# Fitting a helical minibinder to a Holliday junction resolvase

The surface this binder covers on its target, a Holliday junction resolvase, takes in the end of a helix, several strands and the neighboring loops. It mixes hydrophobic side chains with charged ones and exposed backbone. The binder, a 69-residue miniprotein, lays two helices across it.

Target sequence: MARQTYESASDRAVEEAVRSELEGRWKCSLHKLPRAHYMDWAACRNGKVVSFVELKARNNEMQKYPDFFVSQMKWLHGIEMQRVFDIPAFLVVKWTDYTGYVKMTANGVNYMSMGGRIDRGDWQDQEVMVHIPLKDFTRL

Starting binder: DDDDEEIRKLFRIIMKEYKAVVRVRRRARRDPTKRQRRELERLRRRARKALDRLIRAIAERRRREEEEQ

This is the structural model for those sequences.
């Protein structure tokens, strides 16, 4: 199994590989947003922002689990960004065998659950998770 | 440096525009009036222009940093 140090170096490499692939496939430049924004990148073409991107990576094959889940807060922030700026926002997921994306929409959620970490014996890490059908992803 | 200050200033402008859009949307709730729809569209155009300016500034900083390496 991967360990913290190995995964940290791998995480930077994964991020850069996805950035490079997205730039090539979408014919755009990706720019890291200030951390207060809630989204990882803005995709730009001809001096204009054309989309927002949230990146997630997983250390498993896509089909290992029946769906993908992500924080409800992340999902709702993506929806709000789209509504404020009138620019689409995508969740991009890199699994070990598949990289794909899905537009972040209110009706794109299959169901919700409680998730997060409770390993400290309190509810600080407890949060609502939204579940996204795997069939909704478009392969990059 | 001057690039970082420019980016921080532009970010503050965007957050102001973002909050203005959110405020109008919340006042309108489900059924905005024609006046509210026009105000919302105007504010969204402003927010989008501010976003484009920020991204151009970030792209310019990235380009300069790449040239220095």

All structures here are models, and every effect on binding comes from calculation rather than experiment. Each mutant carries one swap in the binder and is compared with the reference, the best design up to that point.

## 1. What happens on changing valine 21 to histidine?

The swap is predicted to be neutral, so it is not kept. On the binder's first helix, histidine rests against the target's Val84 just as valine does. Elsewhere, the binder's Arg44 gains contact with the target's Phe85, while the binder's Tyr18 loses that contact and its hydrogen bond to the target's Glu80. These shifts may offset each other.

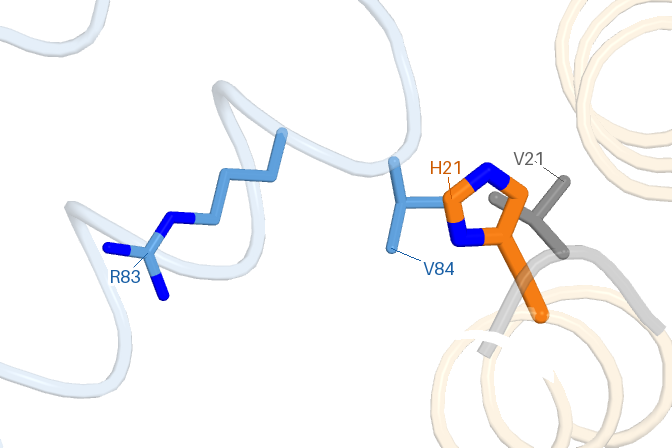
Valine 21 to histidine near the target's Arg83 and Val84, with the old side chain gray, the new one orange and target residues blue. Dashes in these pictures mark polar contacts in a single prediction; some don't hold up in repeat predictions, and the text doesn't count them.

## 2. How does leucine 51 to methionine compare?

It scores about level with the reference, which stays. At this second-helix position, both side chains pack against the target's Val49, Phe52 and Phe85, so flexible, nonpolar methionine seems a fair substitute. The binder's Tyr18 also picks up the target's Tyr38, but the binder's Arg48 loses its hydrogen bond to the target's Phe85 backbone.

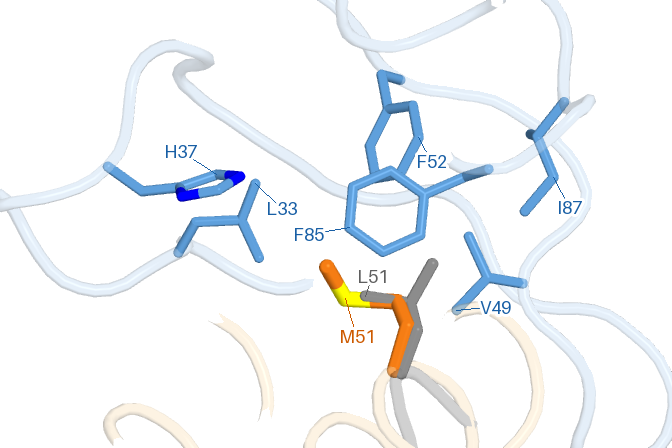
Leucine 51 to methionine among the target's Val49, Phe52, Phe85 and Ile87.

## 3. What does isoleucine 55 to tryptophan do?

Computed binding drops sharply, and the swap is discarded. Ile55, on the second helix, sits against the target's strand residues His31, Ala42, Cys44 and Val49. The mutant cannot be placed reliably on the target, so its contacts are unknown, but tryptophan is probably too large for this space.

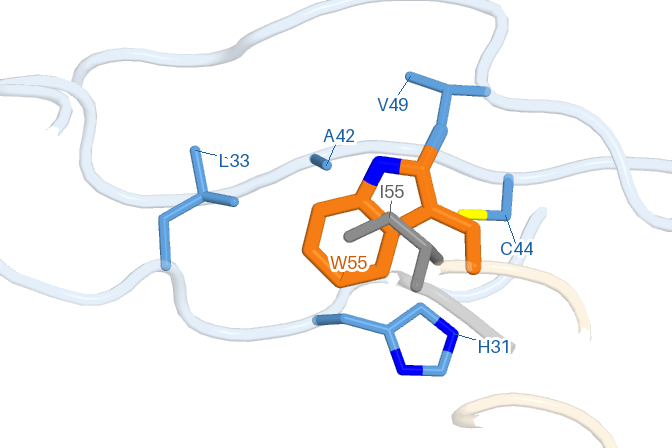
Isoleucine 55 to tryptophan beside the target's His31, Ala42, Cys44 and Val49.

## 4. How does leucine 51 to glutamine fare?

The calculation strongly disfavors it, and leucine stays. No dependable model of the complex emerges. Glutamine resembles the tolerated methionine in size, which points to polarity as the problem: the target's Val49, Phe52 and Phe85 side chains offer its amide no hydrogen-bonding partner.

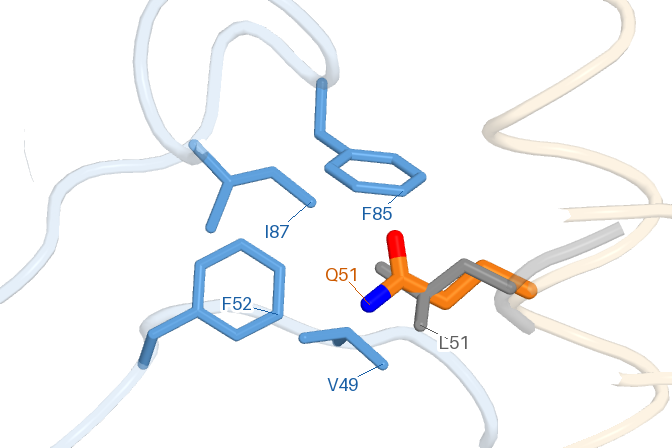
Leucine 51 to glutamine, laid onto the earlier design's pose, with the target's Val49, Phe52, Phe85 and Ile87.

## 5. What follows from changing leucine 54 to isoleucine?

The mutant scores far below the reference and is set aside. Leu54, on the second helix, only grazes Pro34 in a target loop, and the mutant's placement is uncertain, so contacts do not explain the size of the loss. Isoleucine branches next to the backbone, which might disturb the binder's own packing.

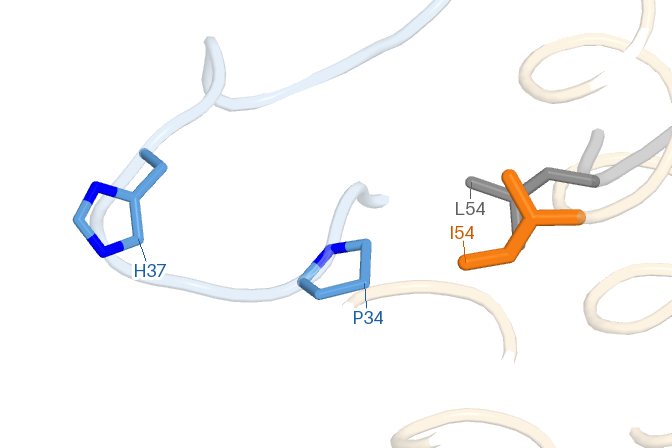
Leucine 54 to isoleucine near the target's Pro34 and His37.

## 6. What is the effect of arginine 44 to tyrosine?

It is predicted to be highly deleterious, so arginine remains. From the second helix, Arg44 hydrogen-bonds to the backbone of the target's Arg83, near the end of a target helix. The mutant has no trustworthy bound arrangement. Carbonyls at a helix end suit a long, positive donor, a role that stiff, neutral tyrosine probably cannot fill.

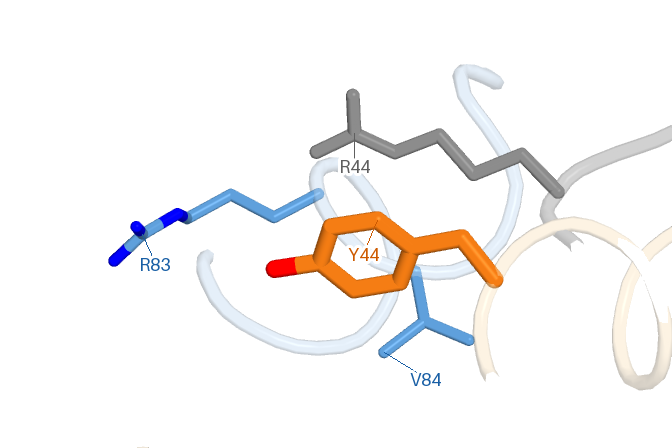
Arginine 44 to tyrosine beside the target's Arg83 and Val84.

## 7. Where does valine 21 to isoleucine land?

It scores below the reference and is not adopted. Both side chains lean on the target's Val84, so the contacts leave the decline unexplained. Since histidine is tolerated here, size alone is an unlikely cause, and extra hydrophobic surface brings no evident reward.

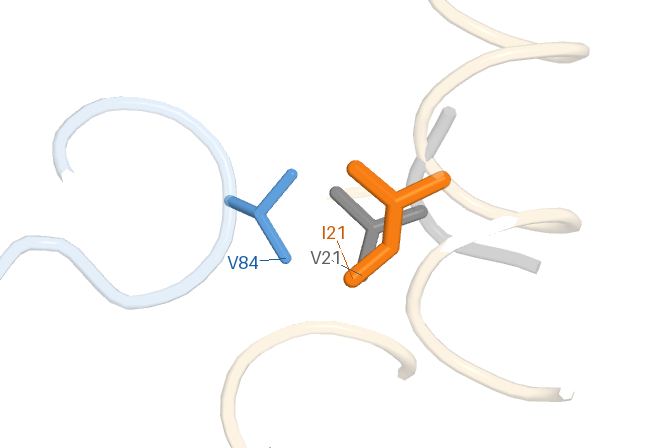
Valine 21 to isoleucine next to the target's Val84.

## 8. What comes of arginine 48 to glycine?

Computed binding goes down steeply, and the reference stands. Arg48, on the second helix, hydrogen-bonds to the target's Phe85 backbone, forms a salt bridge with its Asp86 and lies against its Ile87. The mutant's position is unresolved, but glycine has no side chain for these jobs and may also loosen the helix.

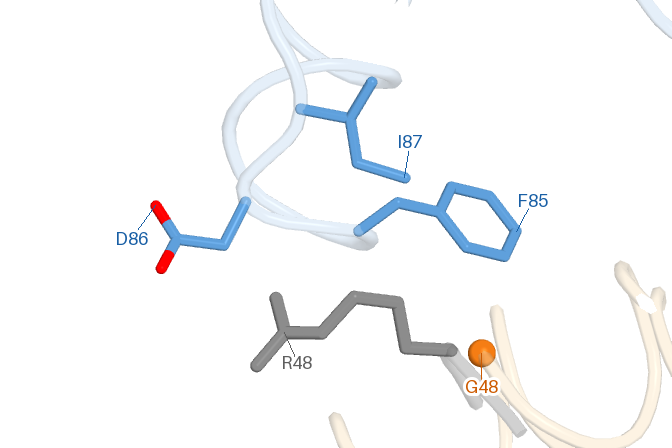
Arginine 48 to glycine by the target's Phe85, Asp86 and Ile87.

## 9. And arginine 48 to valine?

This swap is also heavily disfavored by the calculation and is dropped. Again the complex cannot be modelled with confidence. Valine offers some nonpolar bulk but, like glycine, lacks the reach, charge and hydrogen-bond donors that arginine presents to the target's Phe85 and Asp86. Those shared deficits plausibly explain both results.

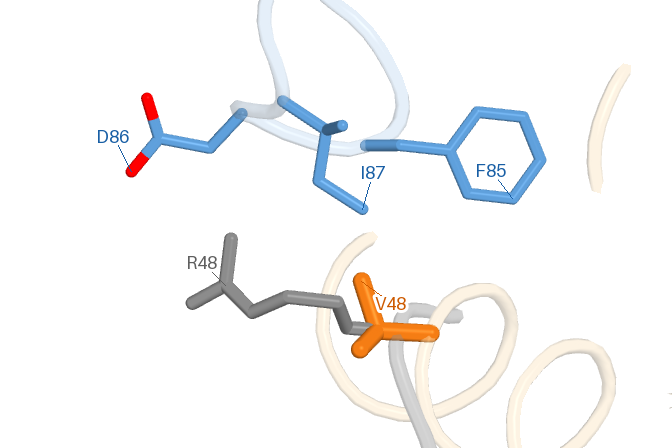
Arginine 48 to valine by the target's Phe85, Asp86 and Ile87.

## 10. How is isoleucine 58 to arginine judged?

It is predicted to be deleterious, and isoleucine is retained. On the second helix, Ile58 lightly brushes the target's His31, Lys32 and Pro34. With no reliable placement for the mutant, any reason is tentative, but a new positive charge may be unwelcome near the target's Lys32.

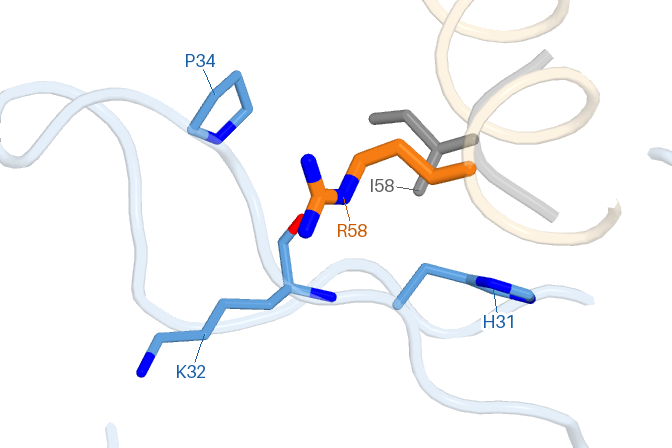
Isoleucine 58 to arginine near the target's His31, Lys32 and Pro34.

## 11. What does valine 22 to proline bring?

Computed binding goes far down, so the swap is left behind. Val22 makes only glancing contact with the target's Glu80 and Val84, and the mutant yields no convincing complex. The likelier trouble lies within the binder, since proline lacks a backbone amide hydrogen and would tend to kink the first helix.

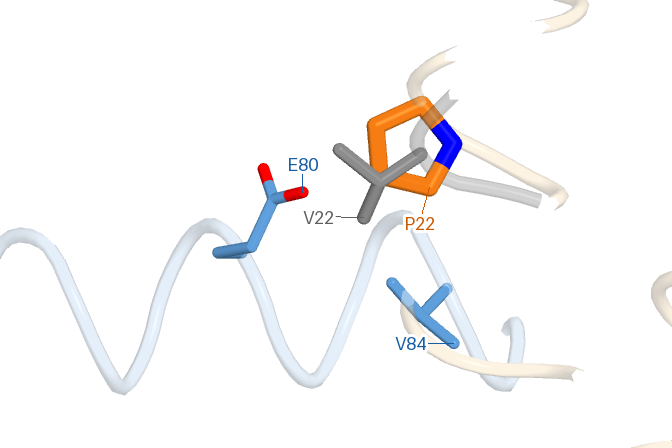
Valine 22 to proline near the target's Glu80 and Val84.

## 12. What about leucine 51 to phenylalanine?

The mutant scores far below the reference, which is unchanged. Its fit against the target's Val49, Phe52 and Phe85 cannot be established, though a rigid ring may crowd them. Taken with methionine and glutamine, this suggests that the site needs a nonpolar chain of moderate bulk.

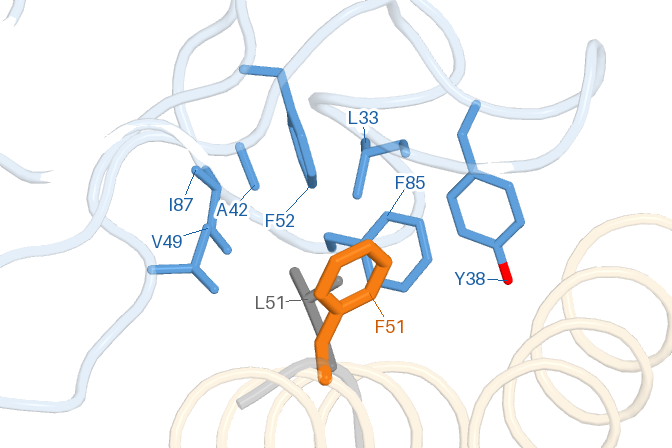
Leucine 51 to phenylalanine amid target residues including Tyr38, Val49, Phe52 and Phe85.

## 13. What results from alanine 59 to phenylalanine?

The swap is predicted to be severely deleterious and is not carried forward. Ala59, on the second helix, just reaches the target's His31. The modelling gives no secure position for the mutant, but a large ring here could prop the helix away from the target's strand.

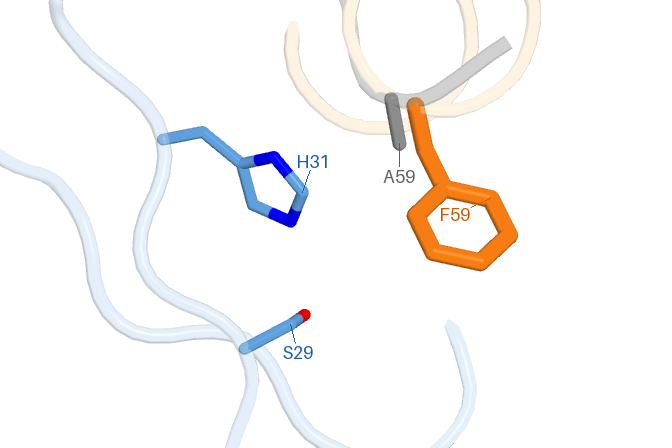
Alanine 59 to phenylalanine, laid onto the earlier design's pose, with the target's Ser29 and His31.

## 14. What happens with isoleucine 55 to valine?

Computed binding goes up, and this mutant becomes the reference. Valine keeps the packing against the target's His31, Cys44 and Val49 and gives up the contact with its Ala42. A lost contact does not by itself explain a gain. The site may be tight, letting a smaller hydrophobic side chain settle more easily, which would also fit the tryptophan result.

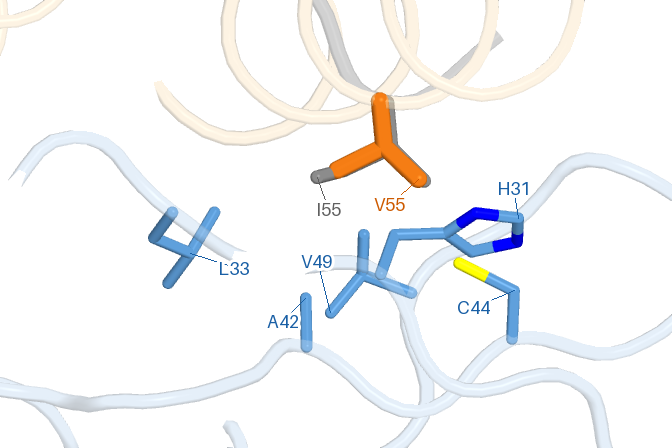
Isoleucine 55 to valine beside the target's His31, Ala42, Cys44 and Val49.

## 15. How does valine 22 to lysine turn out?

It is predicted to be neutral, and the Val55 reference carries on without it. Lysine packs against the target's Glu80 and Val84, which valine only skims, while the binder's Tyr18 stops packing on that Glu80. One contact may simply replace another. Tolerance of so different a side chain supports a backbone explanation for the proline result.

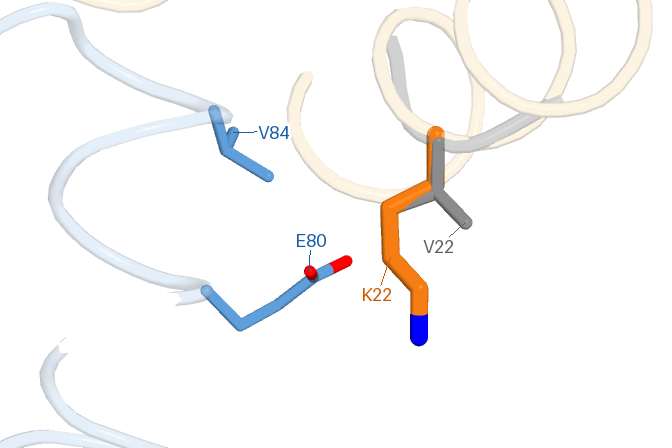
Valine 22 to lysine near the target's Glu80 and Val84.

## 16. What is the outcome of arginine 25 to glutamine?

The calculation favors it, and it joins Val55 in a new reference. Arg25, on the first helix, packs against the target's Arg83, bringing like charges together. Uncharged glutamine only grazes the target's Arg83 and Val84. Relief from repulsion probably outweighs the lost packing.

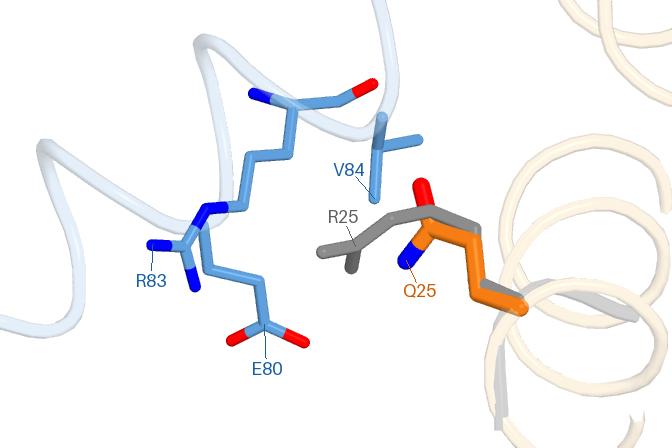
Arginine 25 to glutamine near the target's Glu80, Arg83 and Val84.

## 17. What does valine 55 to serine do?

It scores far below the reference, so valine stays. The binder shifts on the target: Ser55 leaves valine's packing against the target's His31, Cys44 and Val49, instead touching its Lys48 and hydrogen-bonding to its Val49 backbone.

The binder's Phe11 and Met15 gain contact with the target's Leu33 and Met81, respectively, and its Tyr18 hydrogen-bonds to the target's His77. However, the binder's Arg48 loses its bond to the target's Phe85 backbone, Leu51 leaves the target's Phe52, and Asp52 leaves the target's Lys48. Serine seems too small and polar to hold the second helix in place.

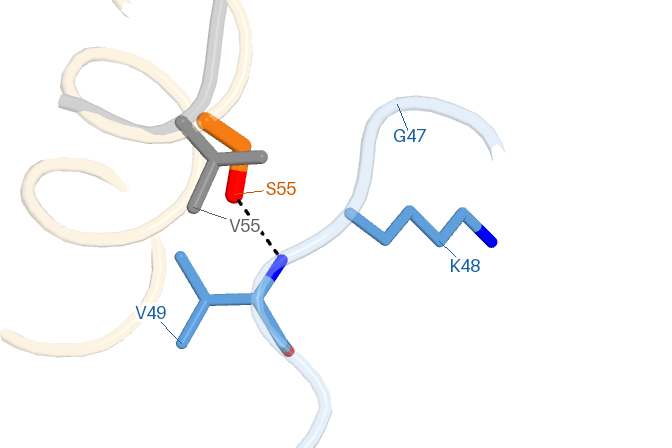
Valine 55 to serine, with the old binder laid onto the new pose, near the target's Gly47, Lys48 and Val49.

## 18. How does glutamine 25 to methionine perform?

The swap is predicted to be beneficial and is kept. Where glutamine makes only light contact, methionine packs against the target's Arg83. Its long, neutral chain can probably lie along that arginine's hydrocarbon stem, recovering the original packing without the repulsion.

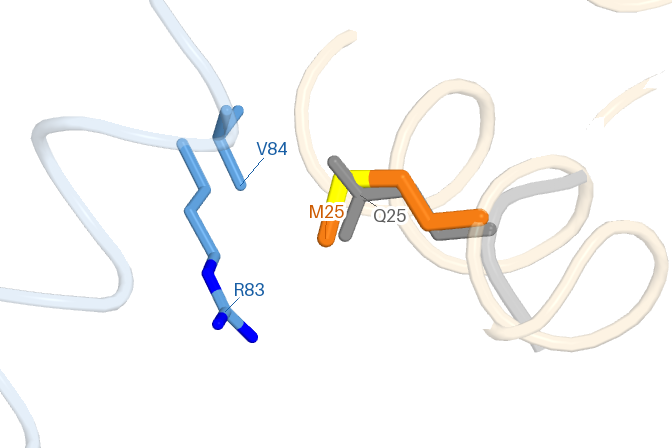
Glutamine 25 to methionine beside the target's Arg83 and Val84.

## What does this target want from a binder?

The best design overall carries isoleucine 55 to valine and arginine 25 to methionine, the latter reached through glutamine. It scores far above the starting binder, and its interface is modelled with confidence.

Final binder: DDDDEEIRKLFRIIMKEYKAVVRVMRRARRDPTKRQRRELERLRRRARKALDRLVRAIAERRRREEEEQ

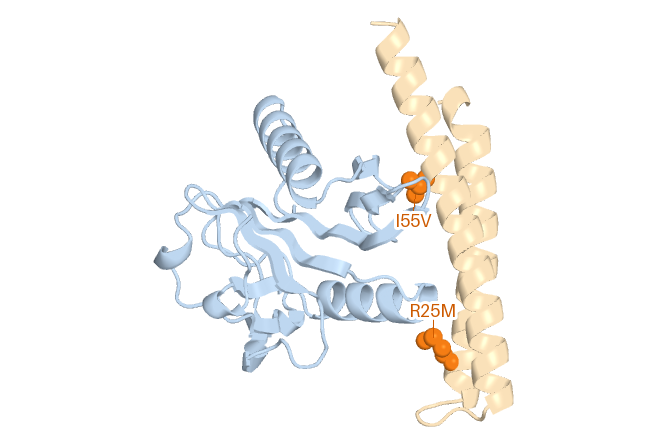
The whole final complex, with the target pale blue, the binder pale orange and side chains that differ from the start as orange spheres.

The predictions favor closely sized nonpolar side chains on the binder's second helix: leucine or methionine at 51 against the target's Val49, Phe52 and Phe85, and valine at 55 against its His31, Cys44 and Val49. They also favor keeping Leu54, Ile58 and Ala59, and the arginines at 44 and 48 that hydrogen-bond to the target's backbone. The salt bridge from Arg48 to the target's Asp86 is absent in the final model, so it may be dispensable.

On the first helix, the calculation prefers an uncharged residue at 25, with methionine the best of those tried beside the target's Arg83. The binder's Phe11, Ile14, Met15 and Tyr18 also carry the modelled interface, as do Ala47, Asp52 and Arg56 on the second helix, though none is varied here.

The predictions argue against aromatic rings at binder positions 44, 51, 55 and 59, polar side chains at 51 and 55, short ones at 48, isoleucine at 21 or 54, proline at 22, and arginine at 25 or 58.